Q: The target is a TetR family transcriptional regulator C-terminal domain-containing protein from Streptosporangiaceae.

Target sequence: MATHSAERGRTTRQRLLDGLAAELTARPGIGEGVDWLLGELSRYSGADPASLLVLEMFLASTRLPELRERLGVQIGGFRAVVASWLTARGYRGDAEAAAALLAASLDGIVLHRVLDPGLDPAAQAGPLRAMFAAGQTAPGPASGPRTRTRRTEA

Starting minibinder: MSEEEKEAERREILRLARIVASALFDPEASEEVLRIVEDALRGGSPAEMERKLNRVIDKAAETNPQAREFYDLAKVLKRAIAKKIEELRE

This is the structural model for those sequences.
């Protein structure tokens, strides 16, 4: 039974997903989790090997069914962690769709930095956080009208 | 699949391997990766290719553990390439 290499592979992937979940859970809210995810993109400068590898894996998956399947499992794991986190943080919308959109946005930023190294991931924080604000409520499901009344008073 | 189509697929496998190897390994290890893939493309065993590539990848990951996620992706690609080579021989 030659399982130690396979166990290291599964252990490494599970460790990455566990680490993602822990980091997102450590943030007090969705906005802070979004900020953290954008900060993790700093290592993808656009011209670095990691950025180029991301592009090549995406393209190669269109021609290599085994790669497509395996990367799909990895992306699915990422999305599942994010969706669970959004739900835990009170996101009331479709958490699976929101997680997929967030993952796609992060990938898109990496992709665009290959062509535009000056694109700053942190600059995307405002628009990206706004996408999830409509799915969050104040404590209590019916507090929206009261919040808007207070805004008028300010 | 025609023999021309199979040869095009082999060229694409090698192109992809070259790009990934140059991104993840120093020049000496990159050349070793390419030789291993070329051997499998010329009729060598895909299982032996995977075993040899695992050793190169594992050594690189020990040298640069903060890049381990990229070496894990390299193993995913390695498996996909091995499966594709098996399919081209059917």
């Amino acid at each position: 039974m030659a399982t130690h290499s396979a166990e290291r592979g599964r252990t490494t992937r599970q460790r990455l997903l566990d680490g993602l979940a822990a980091e997102l859970t450590a943030r007090p809210g969705i906005g802070e989790g979004v900020d953290w995810l954008l900060g993790e993109l700093s290592r993808y400068s656009g011209a670095d090997p990691a950025s180029l590898l991301v592009l090549e894996m995406f393209l190669a998956s269109t021609r290599l069914p085994e790669l497509r399947e395996r990367l799909g499992v990895q992306i699915g794991g990422f999305r599942a962690v994010v969706a669970s986190w959004l739900t835990a943080r009170g996101y009331r919308g479709d958490a699976e769709a929101a997680a997929a959109l967030l993952a796609a946005s992060l990938d898109g930023i990496v992709l665009h930095r290959v062509l535009d190294p000056g694109l700053d991931p942190a600059a995307q924080a405002g628009p990206l956080r706004a996408m999830f604000a409509a799915g969050q409520t104040a404590p209590g499901p019916a507090s929206g009208p009261r919040t808007r009344t207070r805004r008028t008073e300010a | 699949m025609s023999e021309e189509e199979k040869e095009a697929e082999r060229r694409e496998i090698l192109r992809l391997a070259r790009i990934v190897a140059s991104a993840l390994f120093d020049p000496e290890a990159s050349e070793e990766v390419l030789r291993i893939v070329e051997d499998a493309l010329r009729g060598g065993s895909p299982a032996e290719m995977e075993r040899k590539l695992n050793r190169v990848i594992d050594k690189a990951a020990e040298t640069n553990p903060q890049a381990r996620e990229f070496y894990d992706l390299a193993k995913v690609l390695k498996r996909a390439i091995a499966k594709k080579i098996e399919e081209l021989r059917e």

A: All structures and binding effects here are computed, not measured.

Q: Where does a variant with binder mutations Leu16→Phe, Asp58→Glu and Leu77→Phe stand against the starting design?

A: Behind it in predicted binding, so the start remains the template. Leu16 in helix 1 rests on target Ala60, and Leu77 in helix 4 on target Met57, while Asp58 has no steady contact. The rings may be too bulky, but the variant has no reliable pose to show it.

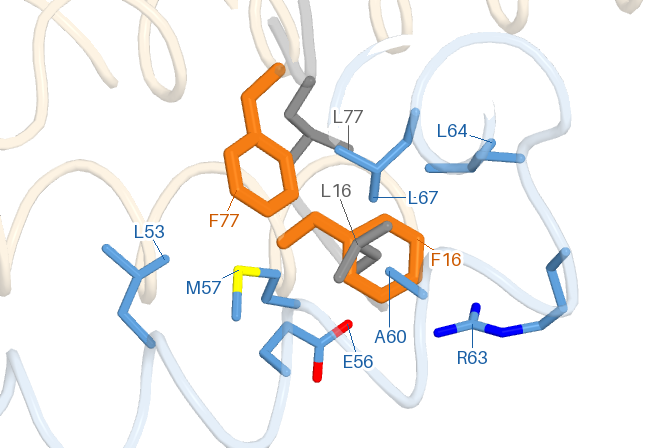
Leu16→Phe and Leu77→Phe near target Met57 and Ala60, with old side chains gray, new ones orange and target residues blue. Each close-up shows one of several predicted models, with close polar atoms joined by dashes; only those that persist from model to model count as bonds in the text.

Q: Could Leu14→Arg, Ser22→Tyr and Asp72→Glu boost binding?

A: Yes, a boost is predicted, and this becomes the template. Arg14 stays off the target, Tyr22 grazes target Leu53, and position 72 trades packing on target Thr12 for a light touch on Arg13. The binder shifts, moving its Leu16 from target Ala60 to Leu64 and its Ile19 onto target Met57. No single mutation can take the credit.

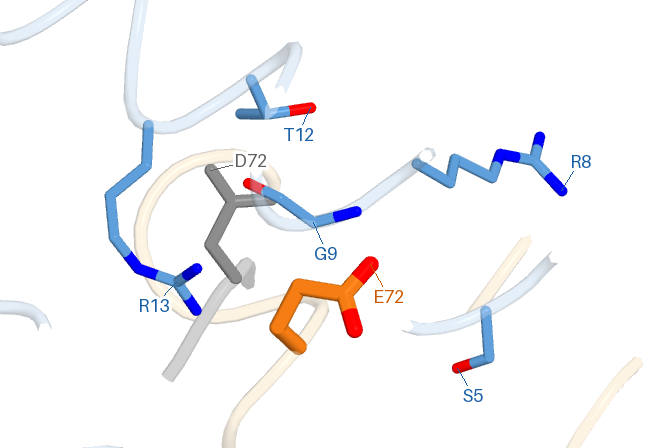
Asp72→Glu beside target Thr12 and Arg13.

Q: Would Leu73→Asn be a step backward?

A: No, the prediction is more like standing still, and the template stays. Leu73 in helix 4 lies against target Met57, Leu67, Arg70, Leu71 and Gln74. Asparagine keeps the Met57 and Leu67 contacts and hydrogen-bonds to Gln74, which may offset the lost packing.

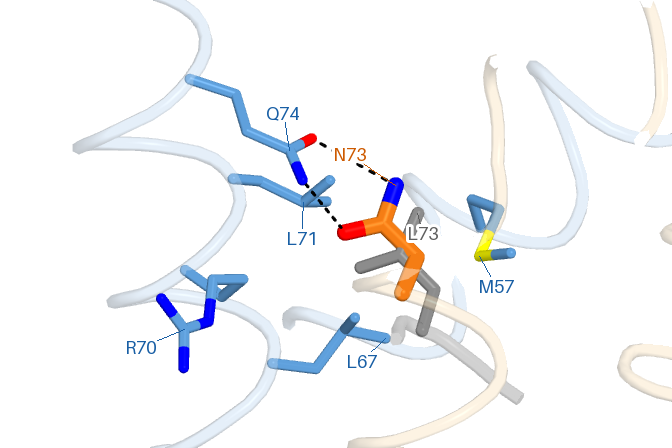
Leu73→Asn among target Met57, Leu67, Arg70, Leu71 and Gln74.

Q: Does Arg15→Ser weaken the interaction?

A: Yes, it is predicted to, and it is dropped. Serine removes a positive charge near target Arg63 and hydrogen-bonds to target Glu56, both seemingly helpful. The local contacts therefore don't explain the loss, although binder Glu69 also loses its salt bridge to target Arg43.

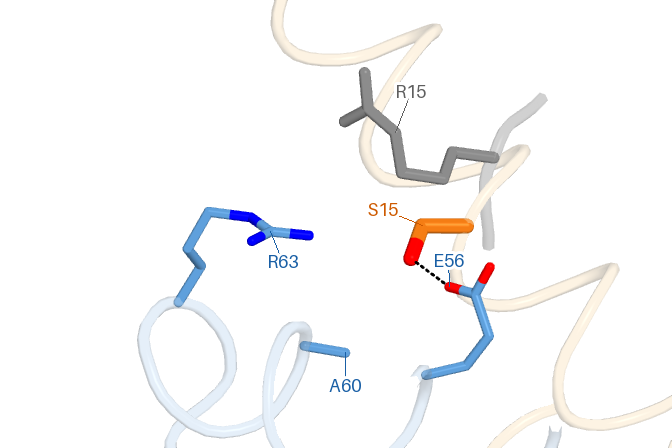
Arg15→Ser near target Glu56 and Arg63.

Q: What do Arg15→His, Ala23→Val and Tyr71→Trp do to affinity?

A: They sharply lower predicted affinity and are discarded. In the template, Ala23 sits against target Leu53, where a branched valine might crowd, Arg15 is near target Arg63, and Tyr71 has no steady contact. Without a dependable pose, the cause stays open.

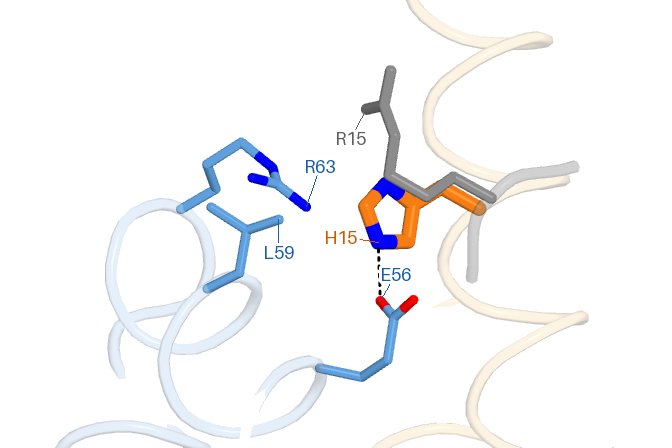
Arg15→His near target Glu56, Leu59 and Arg63.

Q: I need a binder at least as good as the template. Does Glu12→Arg with Lys84→Ala clear that bar?

A: No, it is predicted to fall far short. Binder Glu12 forms a salt bridge with target Arg63, whereas Lys84 only brushes target Leu64. No convincing pose emerges. Turning attraction into repulsion is the likelier cause, though the pair isn't separated.

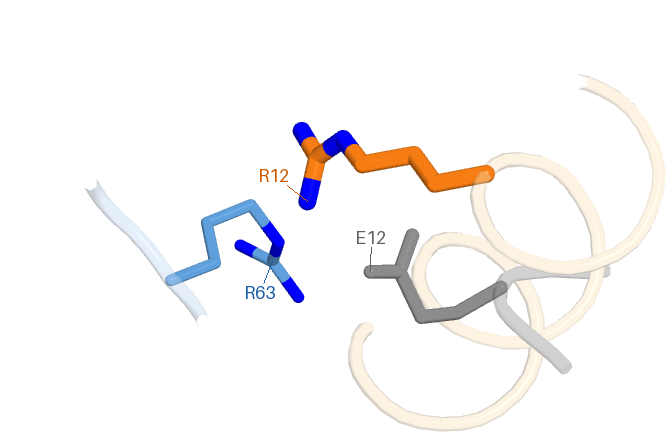
Glu12→Arg beside target Arg63.

Q: Where does Glu69→Asn stand relative to the template?

A: Ahead in predicted binding, so it is carried forward. This helix 4 position gives up its salt bridge to target Arg43 and packs on the target's Leu16. Exposed salt bridges often contribute little, and a shorter, neutral side chain may sit more comfortably against leucine.

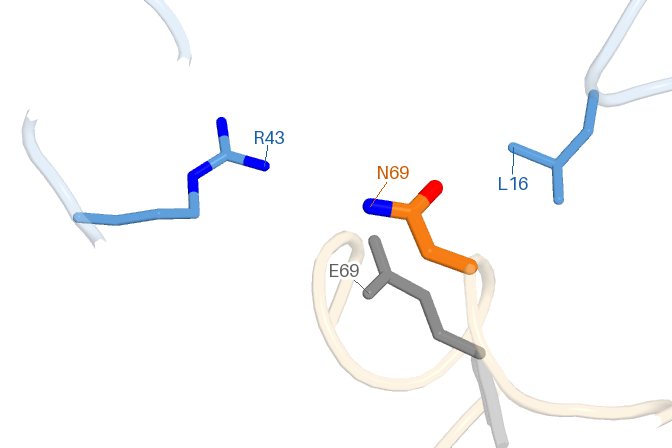
Glu69→Asn with target Leu16 and Arg43.

Q: Could Arg18→Ile, Ala23→Arg and Leu73→Asp strengthen binding?

A: No, predicted binding drops steeply, and the template stands. The variant removes Arg18's salt bridge to target Glu56 and puts charges where Ala23 meets target Leu53 and Leu73 meets target Met57 and Leu67. Burying charge is costly, but with no trustworthy pose that is only an inference.

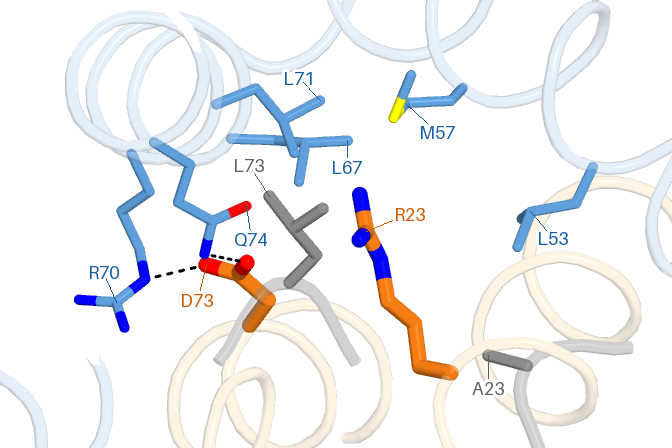
Leu73→Asp and Ala23→Arg with target Leu53, Met57, Leu67 and Leu71.

Q: Would Glu72→Tyr, Val76→Tyr and Ala80→Trp set the binder back?

A: Yes, modelled binding worsens greatly, and none is kept. In the template, Glu72 pairs with target Arg13 and Arg70, Val76 packs on target Glu66, Leu67 and Arg70, and Ala80 meets target Leu64. The variant cannot be placed with confidence. Its rings may overfill this face of helix 4, besides costing the salt bridges.

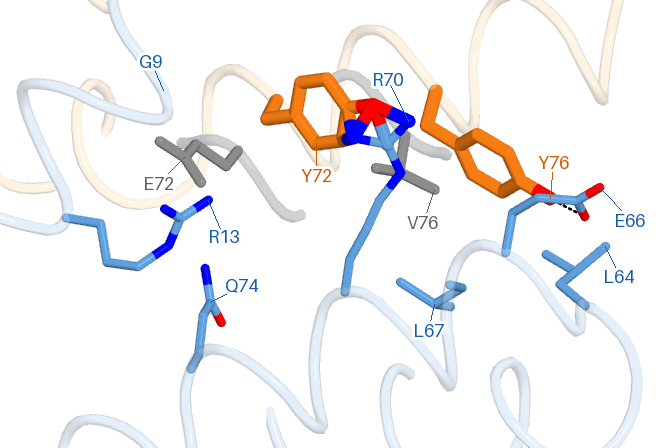
Glu72→Tyr and Val76→Tyr near target Arg13, Glu66, Leu67 and Arg70.

Q: Do Leu73→Trp and Ala80→Val loosen the interaction?

A: Yes, heavily in the prediction, so the template is unchanged. Trp73 hydrogen-bonds to target Gln74 and still reaches Met57 and Leu71, but loses Leu67 and Arg70. Val80 only skims target Leu64 and Glu66, and binder Leu77 leaves target Met57. The added bulk plausibly keeps helix 4 from seating.

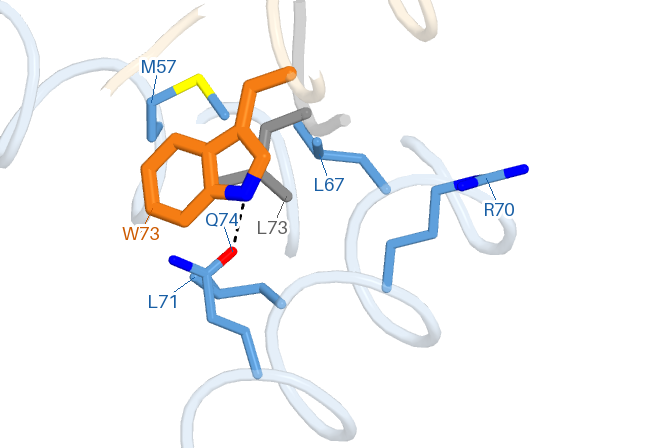
Leu73→Trp among target Met57, Leu67, Arg70, Leu71 and Gln74.

Q: What does Glu12→Asp do to affinity?

A: It lowers the computed affinity and is set aside. The salt bridge to target Arg63 survives, but binder Leu73, Leu77 and Arg79 lose contacts with target Leu67, Met57 and Glu66, respectively. Perhaps the shorter acid holds Arg63 at the expense of helix 4's fit.

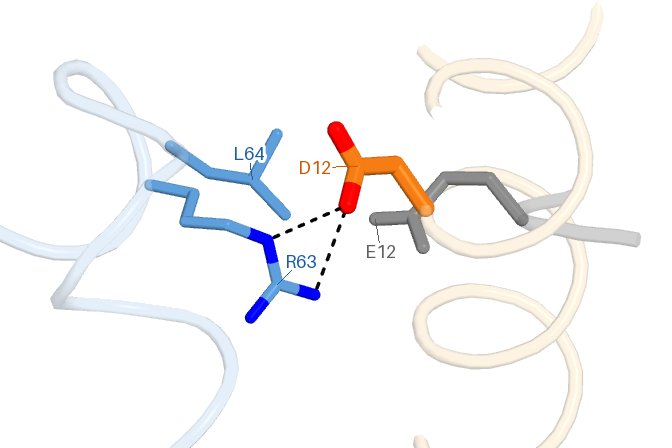
Glu12→Asp near target Arg63 and Leu64.

Q: Does a variant with Val56→Ile and Arg68→Ala at least match the template?

A: Yes, it is predicted to surpass it, and takes its place. Position 56 in helix 3 has no steady target contact either way. Arg68 only grazes the target's Thr12 and Leu16, whereas alanine packs on both, and binder Asn69 gains a backbone hydrogen bond with target Gln74. A small side chain may let helix 4 settle closer, though Ile56 could contribute indirectly.

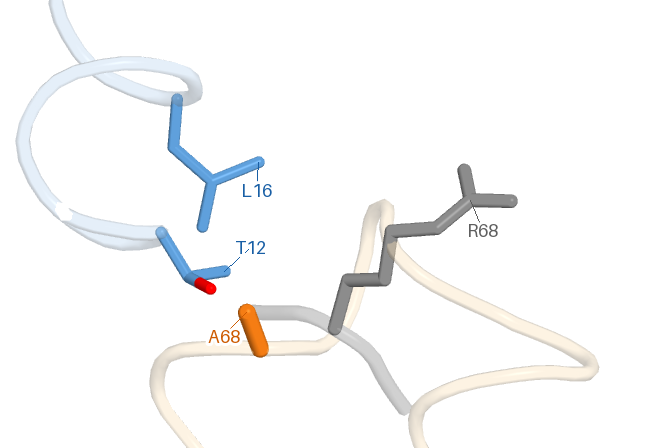
Arg68→Ala beside target Thr12 and Leu16.

Q: Where do Arg15→Ser, Ala23→Gly and Thr63→Lys leave the binder?

A: Behind the template in predicted binding, so they are not adopted. Ser15 only brushes target Glu56, Gly23 loses most of alanine's contact with target Leu53, and binder position 63 stays off the interface. Binder Asn69 also lets go of target Gln74. Ser15 is unfavorable alone, and glycine may add to the cost by loosening helix 1.

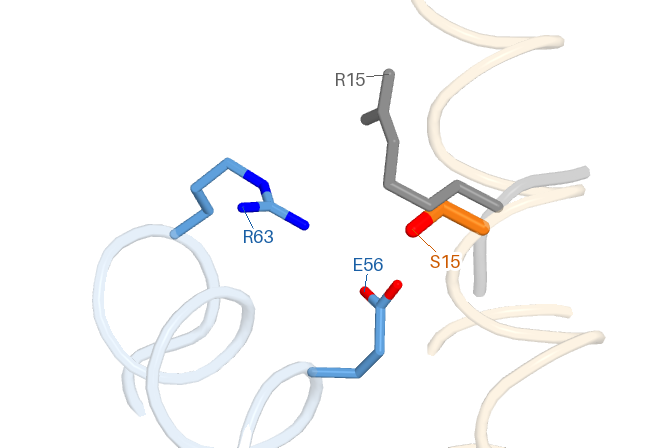
Arg15→Ser with target Glu56 and Arg63.

Q: Could Tyr22→Leu, Leu73→Ser and Val76→Asn improve binding?

A: Yes, binding is predicted to improve, making this the template. Position 22 stays marginal, brushing target Pro49 instead of Leu52 and Leu53. Ser73 and Asn76 give up hydrophobic packing, but both hydrogen-bond to target Gln74, and Asn76 still leans on Arg70. The binder shifts, returning its Leu16 to target Ala60 and pairing its Arg15 with target Glu56. The polar network and new seating may together explain the gain.

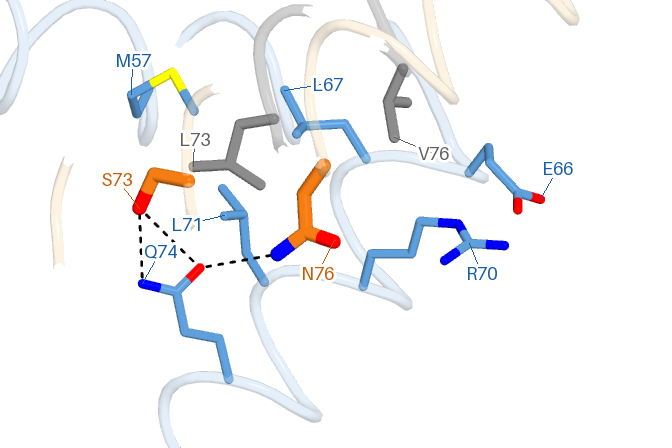
Leu73→Ser and Val76→Asn near target Leu67, Arg70 and Gln74.

Q: Would Glu12→Asp be a step backward on this template?

A: Yes, a large one in the prediction, and Glu12 stays. Glutamate bridges to target Arg63, while the aspartate variant has no reliable pose. The charge is the same, so reach probably matters.

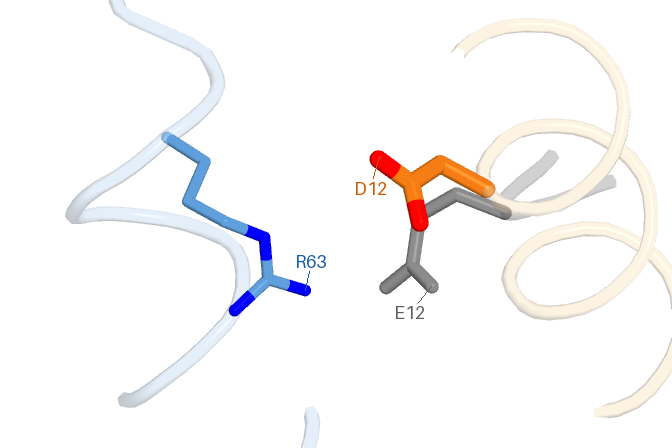
Glu12→Asp near target Arg63, with the variant laid onto the template's pose.

Q: Which design comes out best?

A: The template carrying Leu14→Arg, Ser22→Leu, Val56→Ile, Arg68→Ala, Glu69→Asn, Asp72→Glu, Leu73→Ser and Val76→Asn. It has a confidently modelled interface and far better predicted binding than the start.

Final sequence: MSEEEKEAERREIRRLARIVALALFDPEASEEVLRIVEDALRGGSPAEMERKLNRIIDKAAETNPQAANFYESAKNLKRAIAKKIEELRE

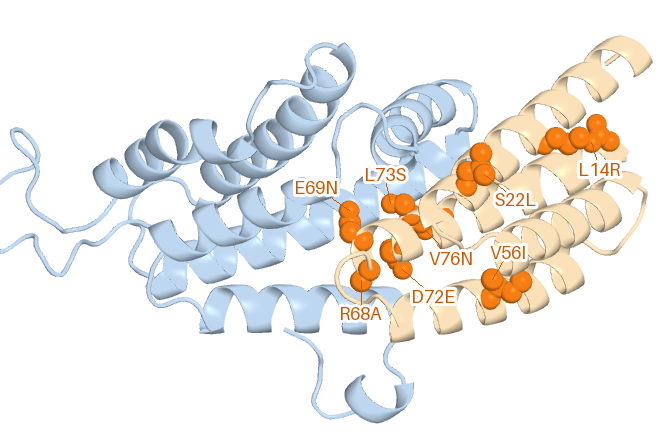
The final complex, with the target pale blue, the binder pale orange and side chains that differ from the start as orange spheres.

Q: What does this target want from a binder?

A: On helix 1, the predictions favor glutamate at 12 for target Arg63 and arginine at 15 for target Glu56. Binder Leu16, Ile19, Ala23 and Leu24 supply modest hydrophobic side chains for the surface around target Pro49, Leu53 and Ala60.

On helix 4, binder Phe70 covers target Tyr44, Leu53 and Val54, Leu77 meets target Met57 and Leu67, and Glu72 and Lys83 engage target Arg13 and Glu66, respectively. The predictions favor alanine at 68 and 80, and compact, neutral polar residues at 69, 73 and 76 that hydrogen-bond to target Gln74.

They disfavor shortening Glu12 or replacing Arg15 with serine. Less certainly, since these mutations come in groups, they argue against a positive charge at 12, charges at 23 or 73, and large rings at 16, 72, 73, 76, 77 or 80.